# Minibinder design against a DUF1249 protein

The target is a DUF1249 domain-containing protein from Gammaproteobacteria, possibly a single domain of it.

Target sequence: MSHTIQRRHIHDLRRLHEVNYQLVMQLIPDMLNMGDAAVSRVREGDDLHLQIIERSPYTTALSLTHHFQAGSIRLPVPDLWLRVYHDVCVAEAIAQLDGNSPAHARAYDWHEGLDTDIKRKLNIFTEKWLRHCLQQGHSFHS

The site combines a helical face, running from target R120 to H132, with strands bearing F68, A70, L75 and V77 and loops bearing D46, P78 and D79.

The starting binder, 67 residues long: MIDYFIKLPLDKFPDKFIKYVIGMTEEELEEVLADIREEQGESPEDLEFELVALEFIVKKILRKKRQ

Here is the predicted structure of the unmutated complex.
């Protein structure tokens, strides 16, 4: 019986980053020419909130999340921080943000992202969630 | 219990799960988190998204209660 090895490695993550770039650019086609904050509303789905956190010549850092109400608490979920590298056409989910603070987002250090398995799981989640948002009809300008 | 939530449609399970866990104590939330992580170790890759989403929710609520 041949042994099939399904291993997490850099090539799998790179392909995922390339897919996520395609998805995020479908969701946010005017990313380079829009304001720093926007909300996408659809008839049958939760509002999707976008915040541009940082703009650099070839990269954009942004957050995407829904806001859920639970009693008196407003909870951003999944509250993802994405970095988009326009020069190489990849996007990666780096971390789950805590409260959408840009200072807090910059405080995430490399150590939280060192485990390849955790990075892979976060970016698989991101792919499925971005597809879900697109399927629901979300767009930040069409 | 985790099985129930991961089978809900994607547009419904975050809201229903948040309402279910928001009133729990930190000890109860830690137990739910442990259950989610145990399920992650046993689950095929196709359930990874739902379990990660549940973990995110519990972690955010725990963080908020500890502030």
């Amino acid at each position: 019986m041949s042994h099939t090895i399904q291993r997490r490695h850099i090539h799998d993550l790179r392909r995922l980053h390339e897919v996520n770039y395609q998805l995020v650019m479908q969701l946010i086609p005017d990313m380079l020419n829009m304001g720093d904050a926007a909300v996408s509303r659809v008839r049958e789905g939760d509002d999707l909130h976008l915040q541009i956190i940082e703009r650099s010549p070839y990269t954009t850092a942004l957050s995407l999340t829904h806001h859920f109400q639970a009693g008196s608490i407003r909870l951003p979920v999944p509250d993802l921080w994405l970095r988009v590298y326009h020069d190489v056409c990849v996007a990666e989910a780096i971390a789950q943000l805590d409260g959408n603070s840009p200072a807090h987002a910059r405080a995430y250090d490399w150590h939280e992202g060192l485990d390849t398995d955790i990075k892979r799981k976060l970016n698989i989640f991101t792919e499925k969630w971005l597809r879900h948002c697109l399927q629901q009809g979300h767009s930040f300008h069409s | 219990m985790i099985d129930y939530f991961i089978k809900l449609p994607l547009d419904k399970f975050p809201d229903k799960f948040i309402k279910y866990v928001i009133g729990m104590t930190e000890e109860e939330l830690e137990e739910v988190l442990a259950d989610i992580r145990e399920e992650q170790g046993e689950s095929p890759e196709d359930l990874e998204f739902e379990l990660v989403a549940l973990e995110f929710i519990v972690k955010k609520i725990l963080r908020k209660k500890r502030q």

All structures and binding outcomes here are computed predictions, not measurements. Each mutant is made from and compared with the template, the best design so far.

## 1. D11->H, Q67->R

The predicted outcome of D11->H with Q67->R is a loss of binding. In the template, binder D11 in helix 2 only grazes target D46 and H132, and loop residue Q67 grazes target D98. The mutant cannot be placed reliably, and those marginal contacts do not explain why.

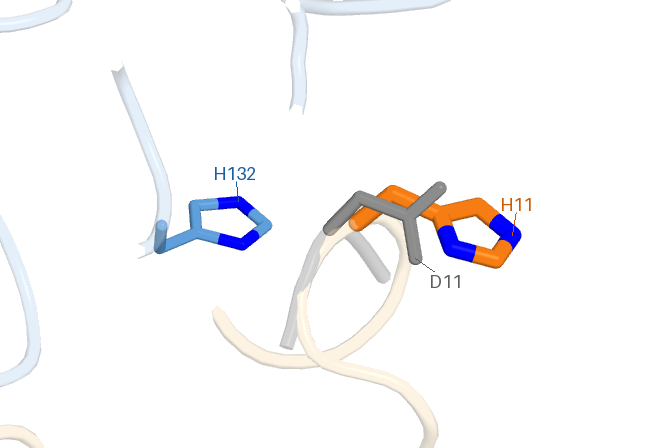
D11->H near target H132, overlaid on the template's pose, with old side chains gray, new ones orange and target residues blue. In every panel, a dashed line is a polar contact in that particular model; the text follows the consensus of the predictions, so the two can differ.

## 2. A53->M

For A53->M, the modelled consequence is that binding improves. This helix 4 position rests against target F125 both before and after, while binder I22 loses contact with target A70. The longer, flexible methionine probably fills the space beside the aromatic ring more fully. The mutant becomes the template.

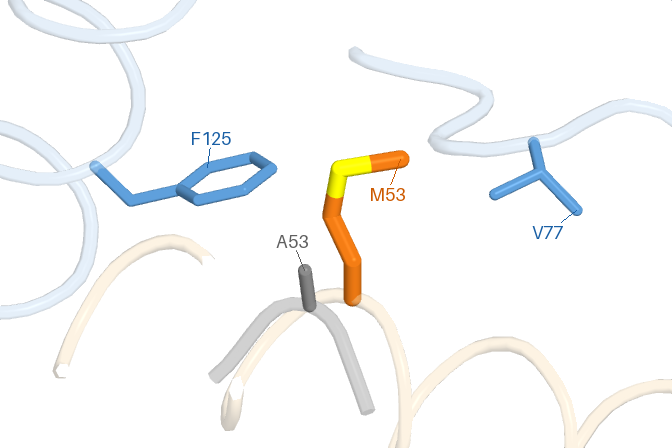
A53->M with target V77 and F125.

## 3. K60->M, K64->W

As for K60->M with K64->W, the binder is predicted to end up binding far worse. In helix 4, K60 forms a salt bridge with target D79, and K64 lies against target L75. No dependable pose emerges for the mutant. Losing the charge pair is a plausible cause, though tryptophan's bulk could also contribute.

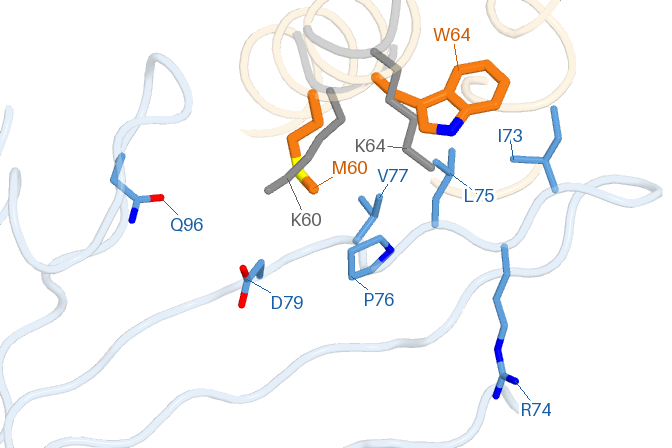
K60->M and K64->W with target residues including L75 and D79.

## 4. F49->M, V52->I, I61->Q

In the computational screen, F49->M, V52->I and I61->Q together are predicted to weaken binding greatly. All lie in helix 4: F49 meets target F125, K128 and W129, V52 meets target F125, and I61 meets target L75. The mutant's placement is uncertain. Removing an aromatic ring, enlarging the valine or putting an amide against leucine could each disturb this nonpolar packing.

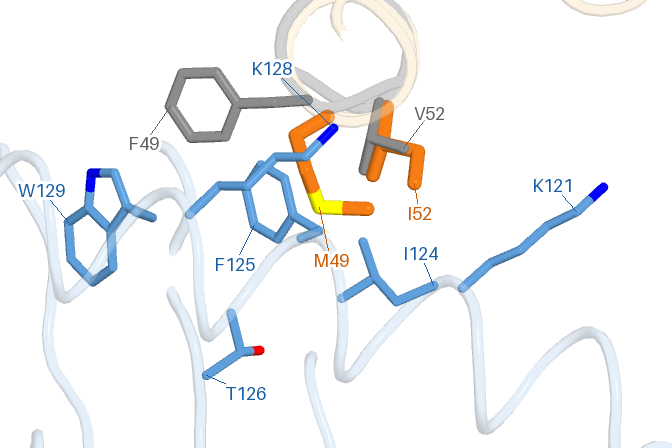
F49->M and V52->I overlaid on the template's pose, near target F125, K128 and W129.

## 5. D11->N, P14->R, R63->K

What D11->N, P14->R and R63->K do in the model is boost binding. In helix 2, R14 keeps the proline's contact with target F68 and adds a salt bridge to target D46, which N11 still only brushes. In helix 4, K63 pairs with target D98, whereas the arginine merely grazed target Q96.

The pose shifts: binder L47 gains target K121 and I124, F49 gains target H132, and E48 leaves target K121. Better charge matching may help, but no single change can take the credit. All three carry forward.

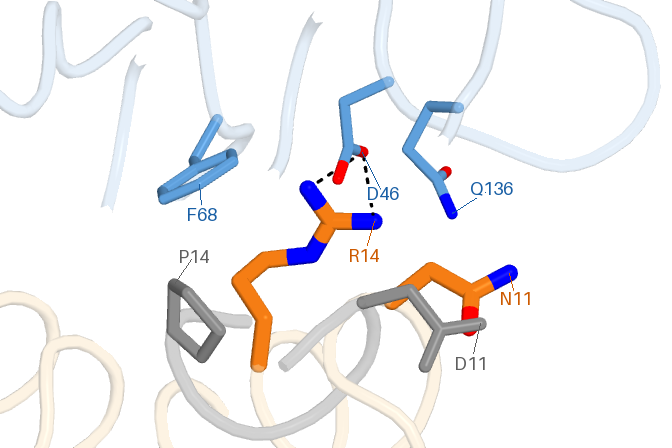
P14->R and D11->N with target D46, F68 and Q136.

## 6. I18->L, F49->R, M53->T

Per the model, binding after I18->L, F49->R and M53->T moves sharply downward. In the template, I18 in helix 2 contacts target F68 and A70, F49 contacts target F125, W129 and H132, and M53 spans target F68, V77, P78 and F125. The mutant has no reliable pose. Charged arginine and short, polar threonine probably suit these largely nonpolar surfaces poorly.

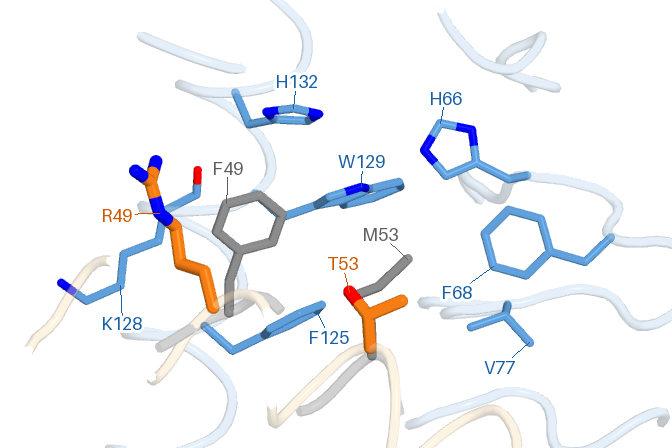
F49->R and M53->T overlaid on the template's pose, near target F68, V77, F125 and W129.

## 7. V52->A, I57->K

The predicted outcome of V52->A with I57->K is a large loss of binding. Binder V52 sits against target F125, and I57, also in helix 4, against target F68 and V77. The model cannot settle on a complex. Alanine offers less packing surface, and lysine may force a charge into a hydrophobic patch.

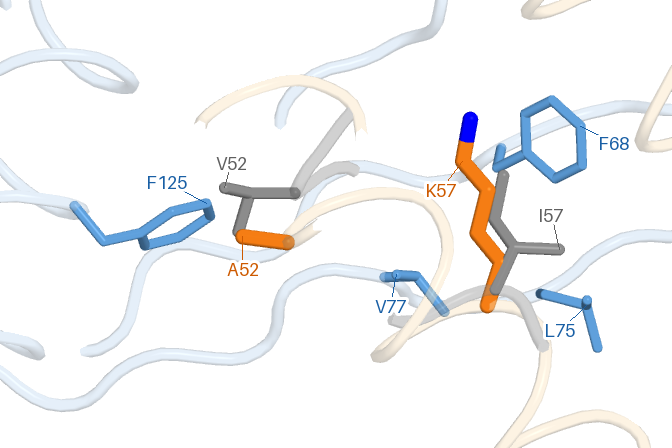
I57->K and V52->A with target F68, L75, V77 and F125.

## 8. I22->V, L47->M, F56->A

With I22->V, L47->M and F56->A, modelled binding worsens greatly. Binder I22 in helix 2 has no consistent contact, loop residue L47 lies along target K121, I124 and K128, and F56 in helix 4 covers target V77, P78, Q96 and F125. No trustworthy pose results. Removing the phenyl ring seems the likeliest cause, although it is not tested alone.

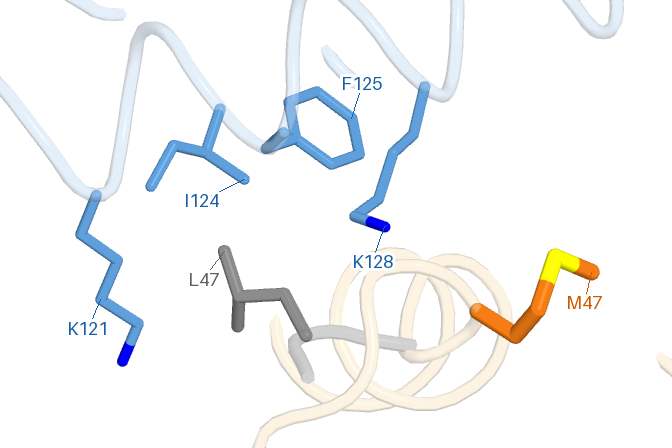
L47->M overlaid on the template's pose, near target K121, I124, F125 and K128.

## 9. L10->Y, L47->Y, I61->L

As for L10->Y, L47->Y and I61->L, the binder is expected to bind about as well as before. In helix 2, Y10 packs against target H132, which the leucine only skimmed. Y47 gives up the leucine's contacts with the target helix, while L61 keeps target L75. The pose shifts, and gains and losses may cancel. The template stays.

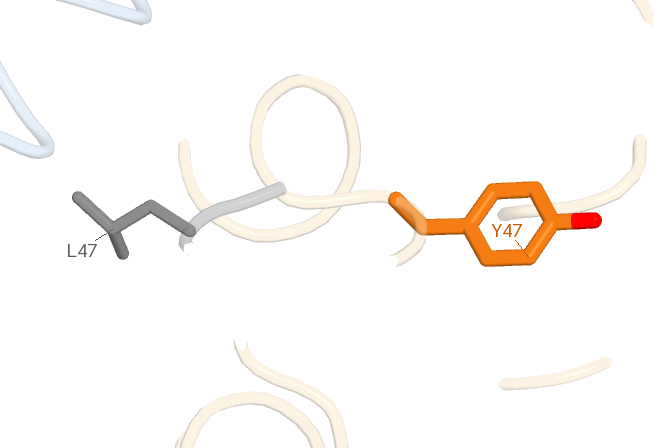
L47->Y, with the old binder overlaid on the new pose and no target residue close enough to draw.

## 10. I18->A, F56->Y, I61->F

The combination of I18->A, F56->Y and I61->F is predicted to weaken binding severely. The mutant cannot be positioned with confidence. Alanine shortens the side chain facing target F68 and A70, tyrosine adds a hydroxyl near target V77 and P78, and phenylalanine adds bulk beside target L75. Any of these could spoil a close fit.

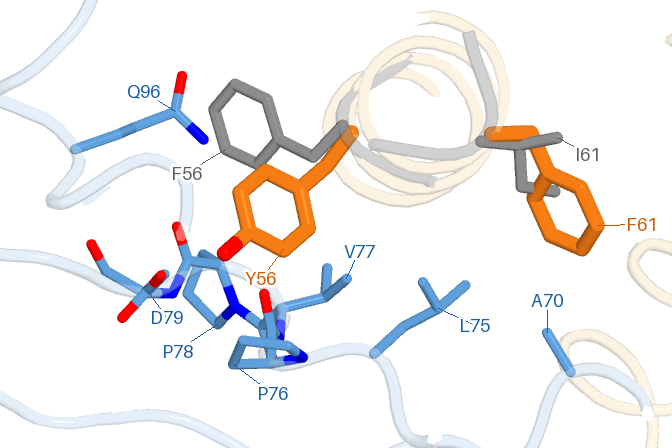
F56->Y and I61->F overlaid on the template's pose, near target L75, V77, P78 and Q96.

## 11. K19->P, Q40->M

What K19->P and Q40->M do, basically, is boost predicted binding. Neither position, in helix 2 and a loop respectively, touches the target consistently before or after. Binder F13 replaces R14 and I18 against target F68, K60 gains target V77, and L47 loses target K121. Proline may reshape helix 2, but the contacts give no clear explanation. Both changes join the template.

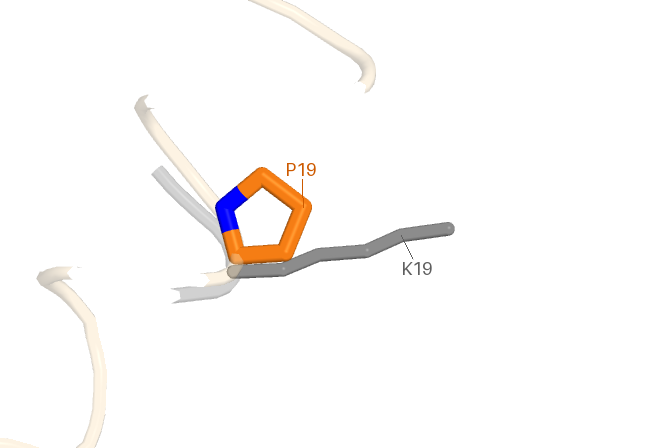
K19->P, with no target residue close enough to draw.

## 12. I22->L, D46->A, K59->R

Per the model, binding after I22->L, D46->A and K59->R moves downward. Binder position 22 still meets target A70, and the binder's loop position 46 still only grazes target K128. R59 in helix 4 adds a hydrogen bond to target Q96, where lysine had no lasting contact. Binder I18 and M53 replace F13 against target F68, but the cause of the loss is unclear.

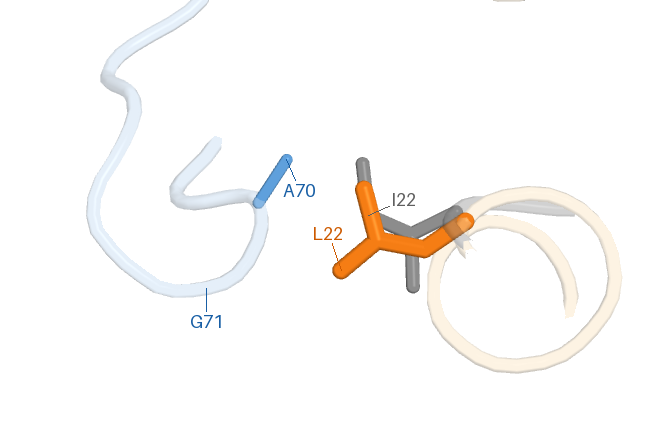
I22->L with target A70 and G71.

## 13. M53->K, F56->Y

The computed outcome of M53->K with F56->Y is a steep loss of binding. Both template residues contact target V77, P78 and F125, and the mutant yields no credible pose. Burying a charge and a hydroxyl there is probably costly, though their effects cannot be separated.

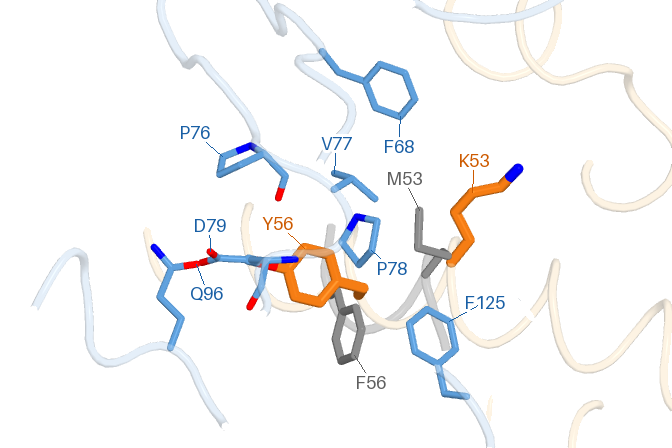
F56->Y and M53->K with target residues including V77, P78 and F125.

## 14. V52->T

For V52->T, the prediction is that binding worsens. Threonine has nearly valine's shape and still meets target F125, but swaps a methyl for a hydroxyl, suggesting that this spot prefers a nonpolar group. Among other rearrangements, binder L47 loses its backbone hydrogen bond to target K128, and F49 loses target H132.

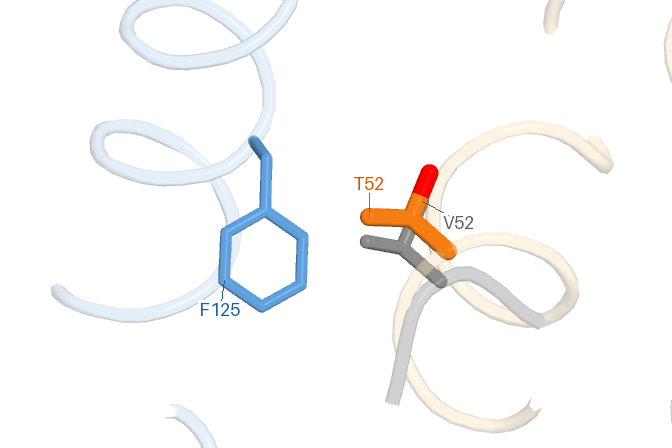
V52->T with target F125.

## 15. L10->I, K59->L

As for L10->I with K59->L, the binder ends up binding better in the model. L10 only skims several target residues, including H132, whereas I10 packs against that histidine. Position 59 makes no consistent contact either way. Binder L47 gains target F125, and M53 gains target F68. Snugger packing may explain the gain, and both changes carry forward.

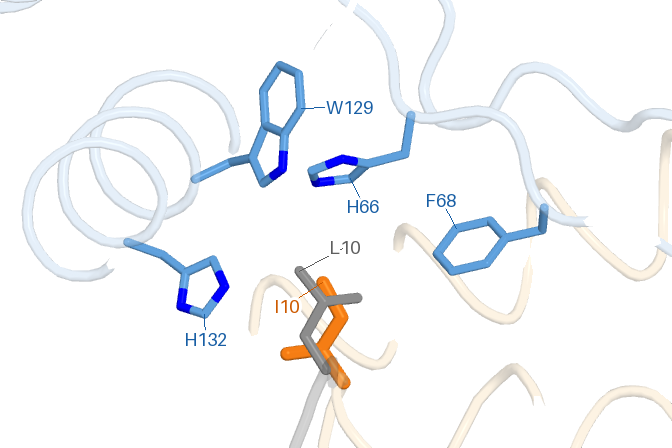
L10->I with target H66, F68, W129 and H132.

## 16. D15->R

In the screen, D15->R is predicted to weaken binding greatly. The helix 2 aspartate has no stable contact, while arginine forms a salt bridge with target D46, packs against target F68 and hydrogen-bonds to the backbone of target Q69. However, binder F13, I22 and L47 lose target F68, A70 and F125, respectively. The new contacts may come at the expense of better nonpolar packing.

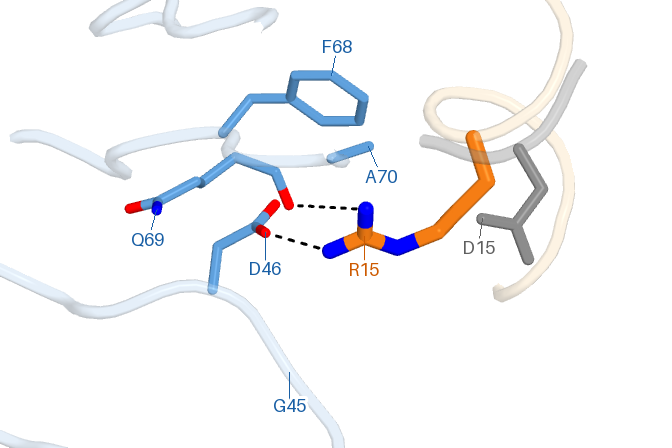
D15->R near target D46, F68 and Q69, with the old binder overlaid on the new pose.

## 17. E38->R

What E38->R does is leave predicted binding about as it was. Neither side chain at this helix 3 position engages the target consistently, which probably explains why reversing the charge matters little. The template is unchanged.

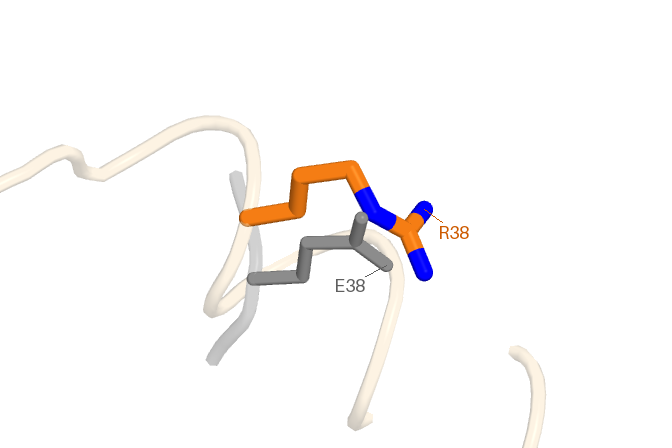
E38->R, with no target residue close enough to draw.

## Final design and target preferences

The best design is mutant 15, which combines L10->I, D11->N, P14->R, K19->P, Q40->M, A53->M, K59->L and R63->K. Its interface is modelled with confidence, and its predicted binding is far better than the starting binder's.

Final sequence: MIDYFIKLPINKFRDKFIPYVIGMTEEELEEVLADIREEMGESPEDLEFELVMLEFIVLKILKKKRQ

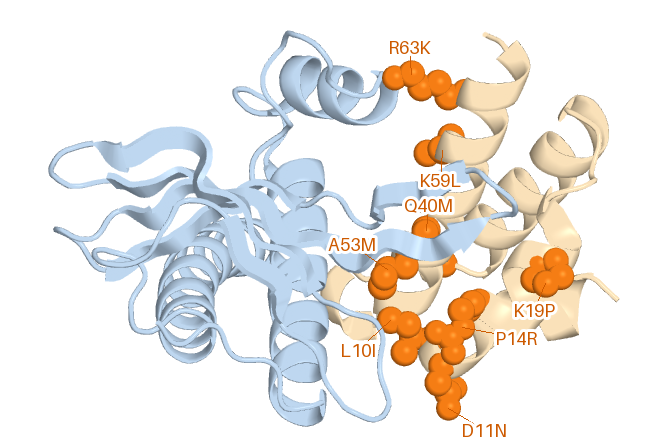
The final complex, with the target pale blue, the binder pale orange and side chains that differ from the start as orange spheres.

The predictions favor a nonpolar face on binder helix 4. F49, V52 and M53 gather around target F125, while F56, I57 and I61 cover target P78, V77 and L75. Single changes support methionine over alanine at 53 and valine over threonine at 52. Combined changes suggest keeping phenylalanine at 49 and 56 and aliphatic residues at 57 and 61. Binder I10, F13, I18, I22 and L47 extend the packing to target H132, F68, A70 and I124.

Around this core, the modelled interface pairs opposite charges: binder R14 with target D46, K60 with target D79, and E45 with target R120. The predictions argue against polar or charged groups in the core, against shrinking its large side chains, and against arginine at 15, whose added contacts accompany a loss of existing packing.